# Nanobody substitutions against a bacterial Mrr restriction endonuclease-like protein

The target was a bacterial Mrr restriction endonuclease-like protein: MNNKKYYIWQLASFLASHNMKMSGEELAEHLNRNNFLTNYGTTYQGGRGTYKLIKETWKWVQEDLNLSDEAEKIANSFVKPDGTYAYQ

The starting nanobody, numbered sequentially along its chain: EVQLVESGGGLVQPGGSLTLSCAASGFTFSDDAMAWYRQAPGKKRELVAGIFSGGGTFYDDSVKGRFTISRDNAKNSVYLQMNSLRAEDTAVYYCARFSVNGRTGSHEVWGQGTLVTVSS

Predicted structure:
């Protein structure tokens, strides 16, 4: 499986268990610090680059794995600056 | 079945240091997240530090700069180096493992805890 998608799911599960949320910018900094690069081999430049990854992870868990409760954790763990969830 | 065993707790004076260890039995856990929690008497268990499968870390603000979480995947172990200890760090410290599985979802496993007492 894609290691970035697996990592996002693990992170979301952790955040949900602690009633915590992470902004796209916080996620970008976290990914860069851990050497998770964009599909172009570059570092994440701000939070907007992470929203596609969050959405793809949600789709994988919801649609391919059929784990709706887990997908909900992904959908609810990441937020945009305006307070909406990042996968939207 | 995976079990977590914490060790390294004890009595230490303020300003002192301890290293906690958490050994996971039976499994390679390189793909799992690991975390340390603590619970003081009469208080809720609180997250202290976490380390994710990619090596990324998280620290509660109260311990940043004093505590360091690390992992050794070859030994199935995670460590918490605690420096500049204070009386408010007195608690039972718990190790936890967080994993995700494509068939069964997310899972948590907890250790039994190790007591850290910071007192003169």
């Amino acid at each position: 499986m894609n290691n970035k998608k697996y990592y996002i799911w693990q992170l979301a599960s952790f955040l949900a268990s602690h009633n915590m949320k992470m902004s796209g910018e916080e996620l970008a900094e976290h990914l860069n610090r851990n050497n998770f690069l964009t599909n172009y081999g570059t570092t994440y430049q701000g939070g907007r680059g992470t929203y596609k990854l969050i959405k793809e992870t949600w789709k994988w868990v919801q649609e391919d794995l059929n784990l709706s409760d887990e997908a909900e954790k992904i959908a609810n763990s990441f937020v945009k600056p305006d307070g909406t969830y990042a996968y939207q | 079945e995976v079990q977590l065993v914490e060790s390294g707790g004890g009595l230490v004076q303020p300003g002192g240091s301890l290293t906690l260890s958490c050994a996971a039995s039976g499994f390679t856990f390189s793909d799992d997240a690991m975390a340390w929690y603590r619970q003081a008497p009469g208080k809720k268990r609180e997250l202290v530090a976490g380390i994710f499968s990619g090596g990324g870390t998280f620290y509660d603000d109260s311990v940043k700069g004093r505590f360091t979480i690390s992992r050794d995947n070859a030994k199935n172990s995670v460590y918490l180096q605690m420096n500049s200890l204070r009386a408010e760090d007195t608690a039972v410290y718990y190790c936890a493992r967080f994993s995700v599985n494509g068939r069964t979802g997310s899972h948590e496993v907890w250790g039994q805890g190790t007591l850290v007492t910071v007192s003169s």

Every structure and outcome here was computed, so the rankings reflect predicted interfaces rather than measured affinities.

## D32N

The first candidate, D32N in CDR1, scored level with the starting design, which remained the running best. Aspartate and asparagine alike only grazed target Gln10. Elsewhere, binder Asp31, Phe52 and Phe58 picked up contacts while Ser106 lost its hydrogen bonds to target Ser13 and Glu70, changes that may have cancelled out.

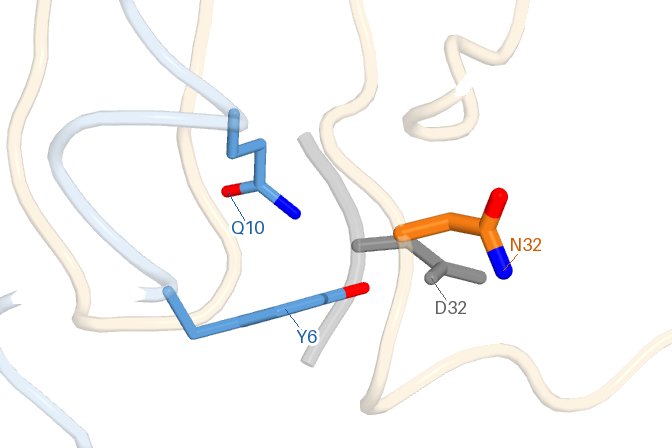
D32N, with the old side chain in gray, the new one in orange, and target Tyr6 and Gln10 in blue. Each close-up shows one of several predicted models, with close polar atoms joined by dashes; only those that persist from model to model count as bonds in the text.

## F52Y

Predicted affinity fell with F52Y in CDR2. Phe52 had rested against target Tyr7, Leu11, Phe14 and His30, a largely hydrophobic patch of helical surface, and the tyrosine candidate could not be placed reliably. The patch may have offered the added hydroxyl neither room nor a suitable partner.

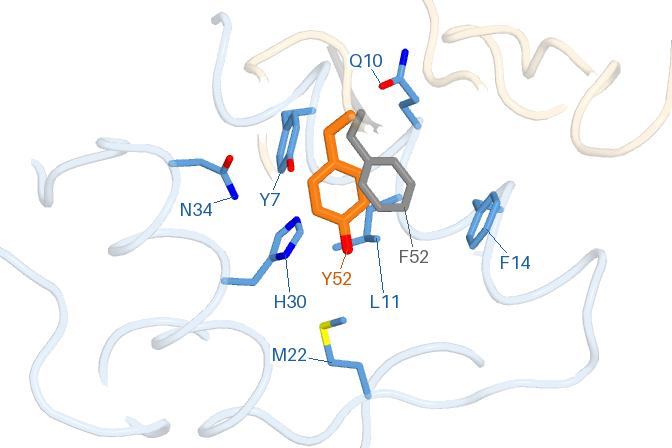
F52Y laid onto the earlier pose, with target Tyr7, Leu11, Phe14 and His30.

## D31R

Reversing a CDR1 charge with D31R left predicted affinity about the same, and the substitution was not kept. Arginine made the same backbone hydrogen bond to target Gln10 as aspartate had. A main-chain contact can survive very different side chains, which probably explains the indifference.

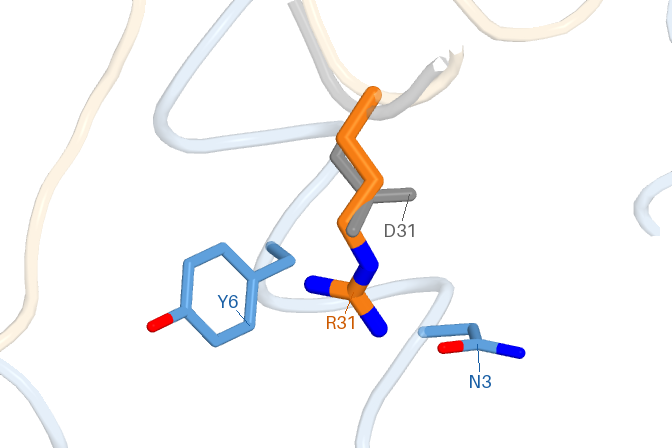
D31R beside target Asn3 and Tyr6.

## F98L

The CDR3 substitution F98L scored below the running best. Phe98 had lain against target Phe14 and His18, and with leucine no dependable binding mode emerged. Leucine is hydrophobic too, so the loss suggests that these two target rings favored a larger, flatter partner.

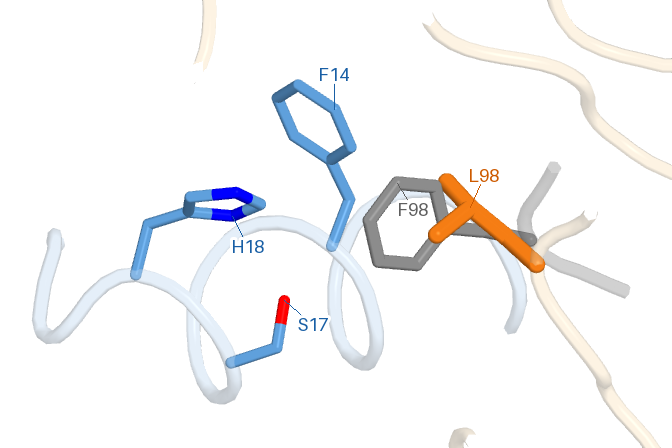
F98L with target Phe14, Ser17 and His18.

## F52N and G105N

Combining F52N with G105N in CDR3 lowered predicted affinity. The modelled complex became uncertain, leaving no new contacts to interpret. Gly105 had only brushed target Trp9, Leu67 and Glu70, so replacing the well-packed Phe52 with a small amide seemed the likelier cause, although the two effects were not separated.

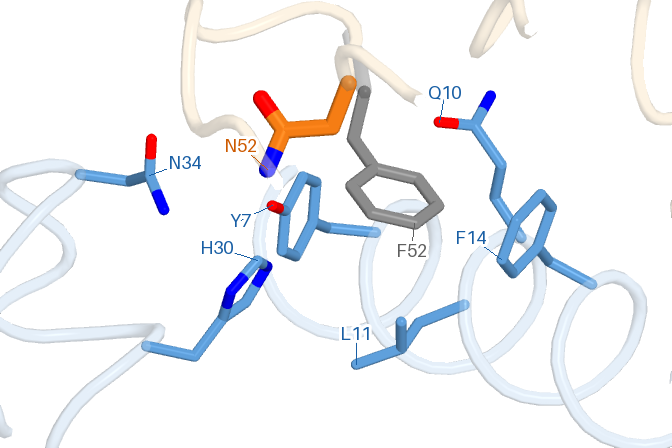
F52N superimposed on the earlier pose, among target Tyr7, Leu11, Phe14 and His30.

## F52E

On its own, F52E scored below the running best. The candidate had no trustworthy placement on the target. In the original arrangement, glutamate would have given up the ring's packing and brought a carboxylate close to target Leu11 and Phe14, where shedding its water would probably be costly.

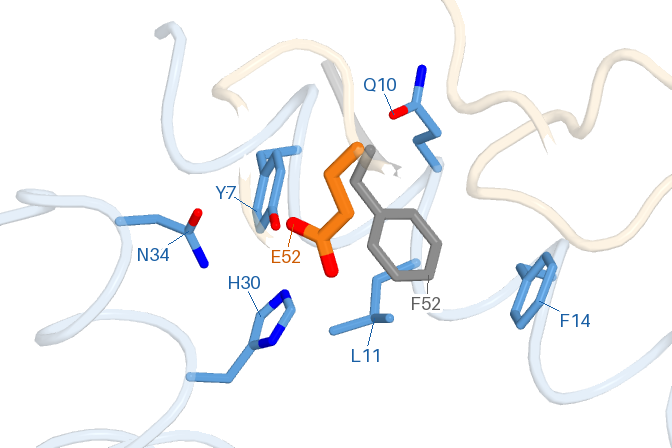
F52E laid onto the earlier pose, near target Tyr7, Leu11, Phe14 and His30.

## F52R and G105P

With F52R and G105P together, predicted affinity fell. Neither new residue could be located with confidence. Arginine may have suited the hydrophobic patch poorly, and proline may have restricted a CDR3 backbone that glycine had left free, but either could account for the result.

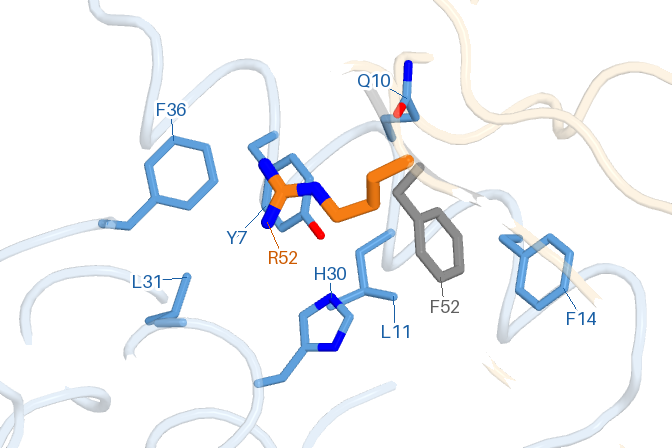
F52R overlaid on the earlier pose, with target Tyr7, Leu11, Phe14, His30 and Phe36.

## S53P

The CDR2 candidate S53P scored about even with the running best and was set aside. Ser53 had hydrogen-bonded to target Gln10 through both backbone and side chain, whereas proline, lacking an amide hydrogen and a hydroxyl, scarcely reached it. The binder shifted, losing some other contacts, but its Phe52 now met target Gln10 and its Thr57 hydrogen-bonded to target Asn34, perhaps in compensation.

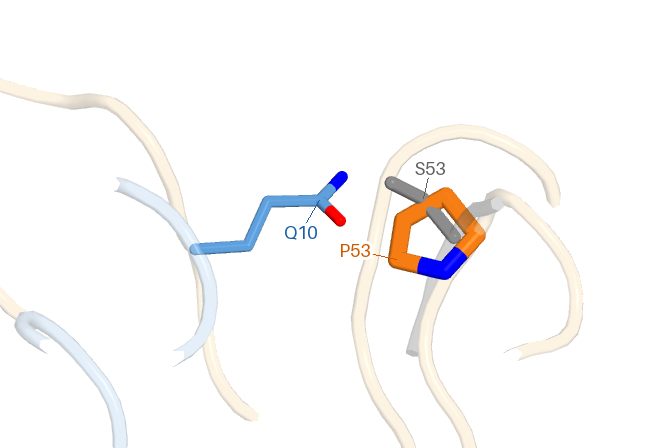
S53P and target Gln10, with the old binder laid onto the new pose.

## D31E

Lengthening the acidic side chain with D31E made no appreciable difference to predicted affinity, so the starting design stayed the running best. Like aspartate and arginine, glutamate offered just the backbone hydrogen bond to target Gln10. The sign of the charge here appeared to matter little.

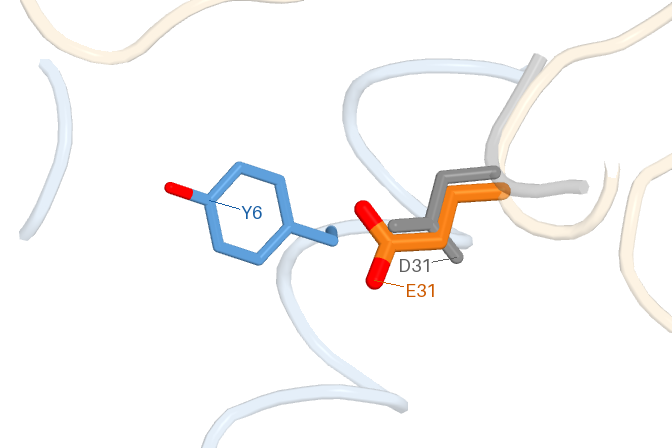
D31E next to target Tyr6.

## D31Y

Predicted affinity rose with D31Y, and this candidate became the running best. In place of the backbone bond to target Gln10, Tyr31 hydrogen-bonded to target Asn3 and packed against Asn3 and Tyr6. The ring reached helical surface that the charged residues had left unused. That apparently outweighed the loss of contacts between binder Ala33 and target Gln10, and between binder Ser106 and target Ser13.

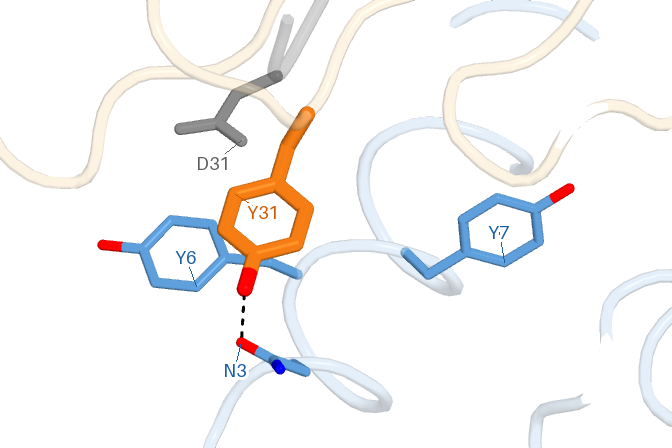
D31Y with target Asn3, Tyr6 and Tyr7.

## Y31D and F98W

A candidate pairing the reversion Y31D with F98W scored below the running best. Asp31 traded the tyrosine's contacts for backbone hydrogen bonds to target Tyr6 and Gln10, while Trp98 kept target Phe14 but exchanged His18 for Ser17. Aspartate had already ranked beneath tyrosine at position 31, so the reversion might explain the fall, and tryptophan's own effect remained unknown.

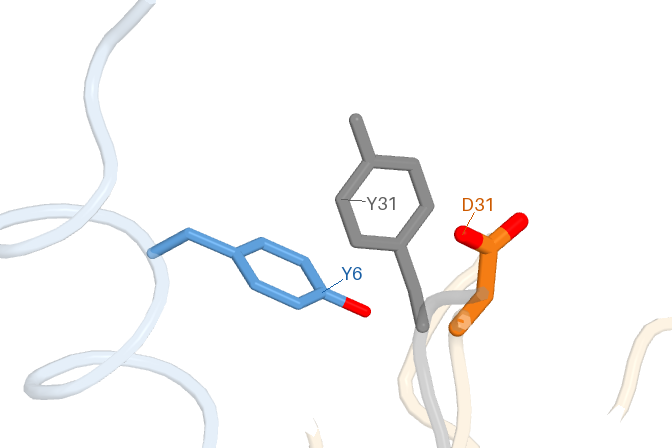
Y31D by target Tyr6, with the old binder superimposed on the new pose.

## A33S

Adding a hydroxyl in CDR1 through A33S reduced predicted affinity. Ala33 had made glancing contact with target Gln10 and Phe14, but serine found no consistent partner. Binder Tyr31 also lost its hold on target Asn3 and Tyr6, so the cost may have come partly from disturbing the rest of the loop.

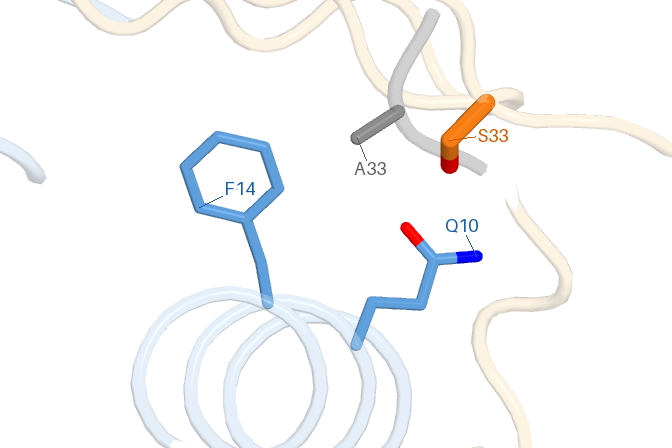
A33S near target Gln10 and Phe14.

## G105Y

G105Y scored below the running best. Where glycine had skimmed target Trp9, Leu67 and Glu70, the much larger tyrosine only grazed Lys73. Despite some gains elsewhere, binder Tyr31 lost target Asn3, and binder Ser106 lost its backbone bond to target Glu70. The ring seemed to unsettle existing contacts while adding little of its own.

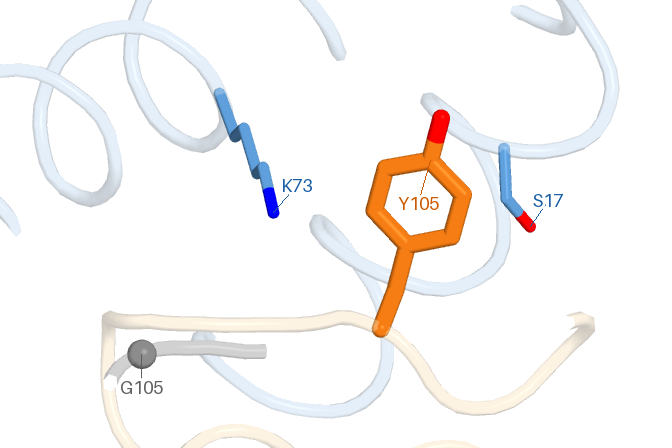
G105Y with target Ser17 and Lys73, the old binder overlaid on the new pose.

## D32K

Predicted affinity fell sharply with D32K. Asp32 had hardly touched target Gln10, yet the lysine candidate could not be docked convincingly, so the contacts did not explain the size of the loss. Since neutral asparagine had been tolerated in the starting design, lysine's length or positive charge was a more plausible cause than removal of the acid.

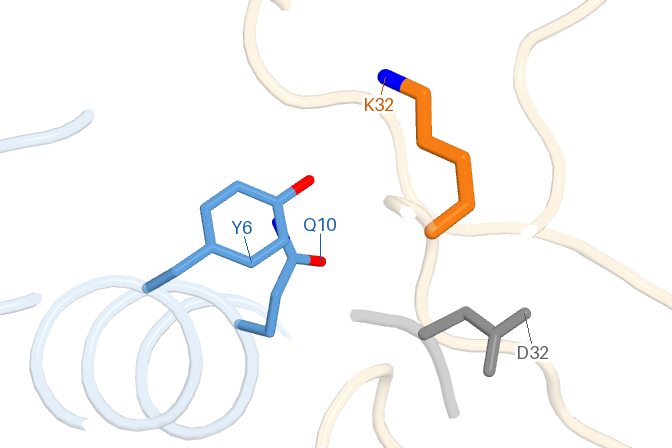
D32K beside target Tyr6 and Gln10.

## S106I

The CDR3 substitution S106I scored far below the running best. Ser106 had hydrogen-bonded to target Glu70 and Lys73, with a backbone bond to Glu70 as well, and no reliable complex was obtained with isoleucine. A branched hydrocarbon cannot replace the hydroxyl's bonds and probably fitted poorly beside these charged residues.

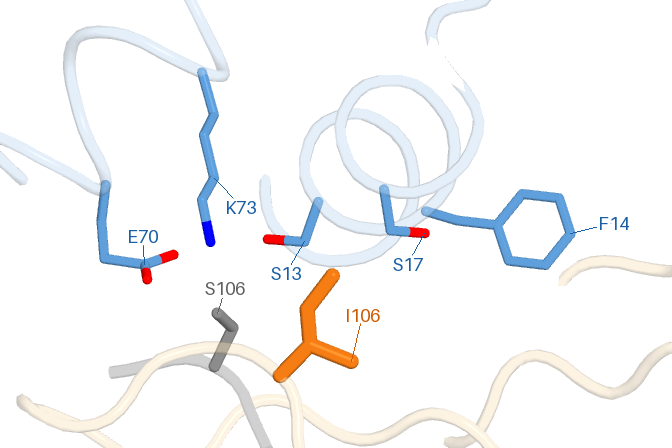
S106I among target Ser13, Ser17, Glu70 and Lys73.

## A33I

A33I raised predicted affinity and joined Tyr31 in the running best. Isoleucine packed against target Gln10 and Phe14, which alanine had only just reached. The extra nonpolar bulk apparently filled a gap that serine could not, even though binder Leu47 lost contact with target His18, and binder Phe52 with target Phe14.

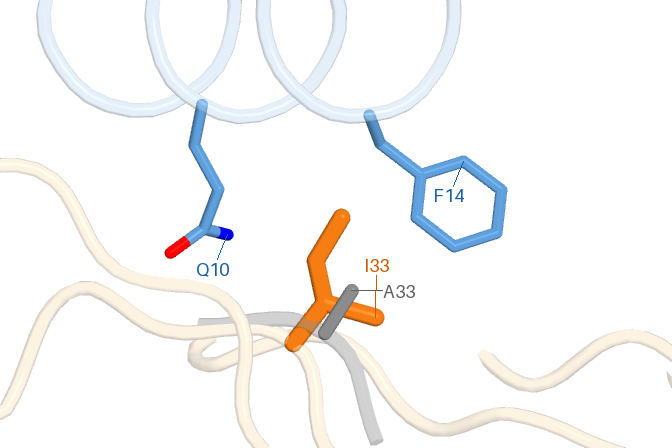
A33I with target Gln10 and Phe14.

## Y31F and I33T

Together, Y31F and I33T scored far above the running best, and both were carried forward. Phe31 gave up the hydrogen bond to target Asn3 but extended its packing from Asn3 and Tyr6 to Tyr7. Thr33 stayed against target Phe14 and now hydrogen-bonded to Gln10. Threonine branches like isoleucine but carries a methyl and a hydroxyl, a plausible match for a ring beside an amide. Neither substitution was tried alone, so the gain belonged to the pair.

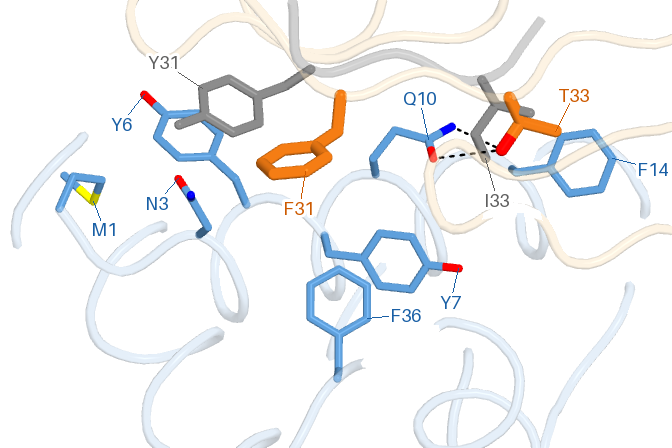
Y31F and I33T with target Asn3, Tyr6, Tyr7, Gln10 and Phe14.

## G102A and S106N

Predicted affinity fell when CDR3 received both G102A and S106N. Ala102 turned glycine's faint contacts with target Tyr6 and Leu65 into real packing. Asn106, however, lost the hydrogen bonds that serine made in the running best to target Ser13, Glu70 and Lys73. Losing that network was the likelier cause, suggesting that polarity alone was insufficient, though alanine's effect was not isolated.

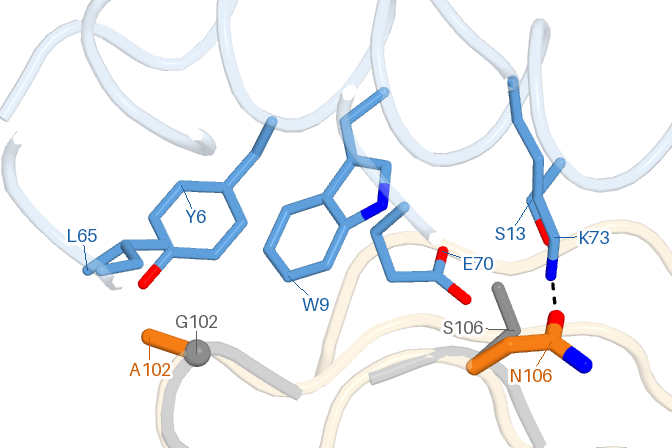
G102A and S106N with target Tyr6, Ser13, Leu65, Glu70 and Lys73.

## T33L and S106L

The candidate carrying T33L and S106L scored far below the running best. Its position on the target was unresolved. Both substitutions removed hydrogen-bonding hydroxyls, one facing target Gln10 and the other Ser13, Glu70 and Lys73. Isoleucine had helped at binder position 33 and hurt badly at 106, which pointed toward S106L without clearing T33L.

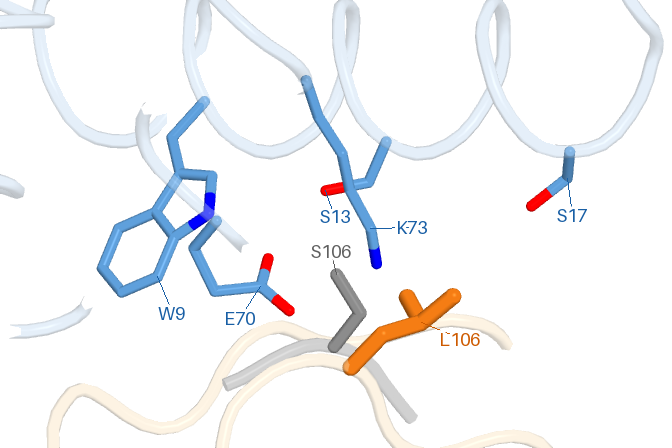
S106L near target Ser13, Ser17, Glu70 and Lys73.

## The final design and the target's preferences

The best design overall came from the Y31F and I33T candidate. It differed from the start by D31F and A33T, scored far above it, and had a confidently predicted interface.

Its sequence was: EVQLVESGGGLVQPGGSLTLSCAASGFTFSFDTMAWYRQAPGKKRELVAGIFSGGGTFYDDSVKGRFTISRDNAKNSVYLQMNSLRAEDTAVYYCARFSVNGRTGSHEVWGQGTLVTVSS

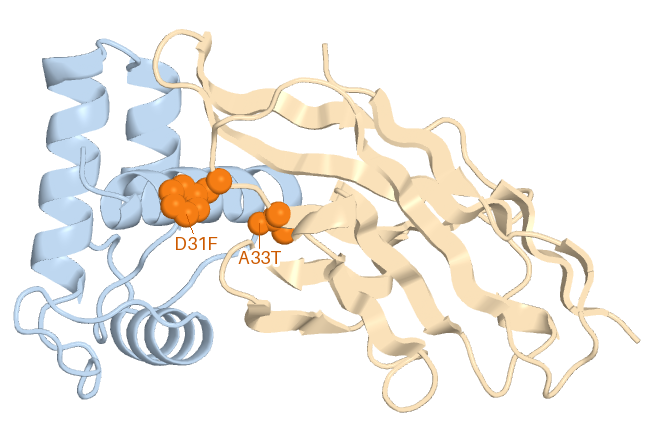
The whole final complex, with the target in pale blue, the binder in pale orange, and the D31F and A33T side chains as orange spheres.

Against this mostly helical site, the predictions favored aromatic packing supported by small, well-placed hydroxyls. They preferred an aromatic ring at binder position 31, against target Asn3, Tyr6 and Tyr7, and a beta-branched residue at 33 that reached target Gln10 and Phe14. Phenylalanine with threonine was the best pairing tried. They also favored retaining Phe52 on the patch around target Leu11, Phe98 against target Phe14 and His18, and Ser106 bonded to target Ser13, Glu70 and Lys73.

Other binder residues completed the interface but were never varied. Tyr37 met target His18, the Gly55 and Gly56 backbones bonded to target Asn34, Phe58 lay on target Phe14, and Val100 packed against target Tyr6, Trp9 and Gln10.

The predictions weighed most heavily against lysine at binder position 32 and a bulky hydrophobic residue at 106. They also disfavored polar or charged replacements for Phe52, even tyrosine, as well as leucine at 98, serine at 33 and tyrosine in place of Gly105.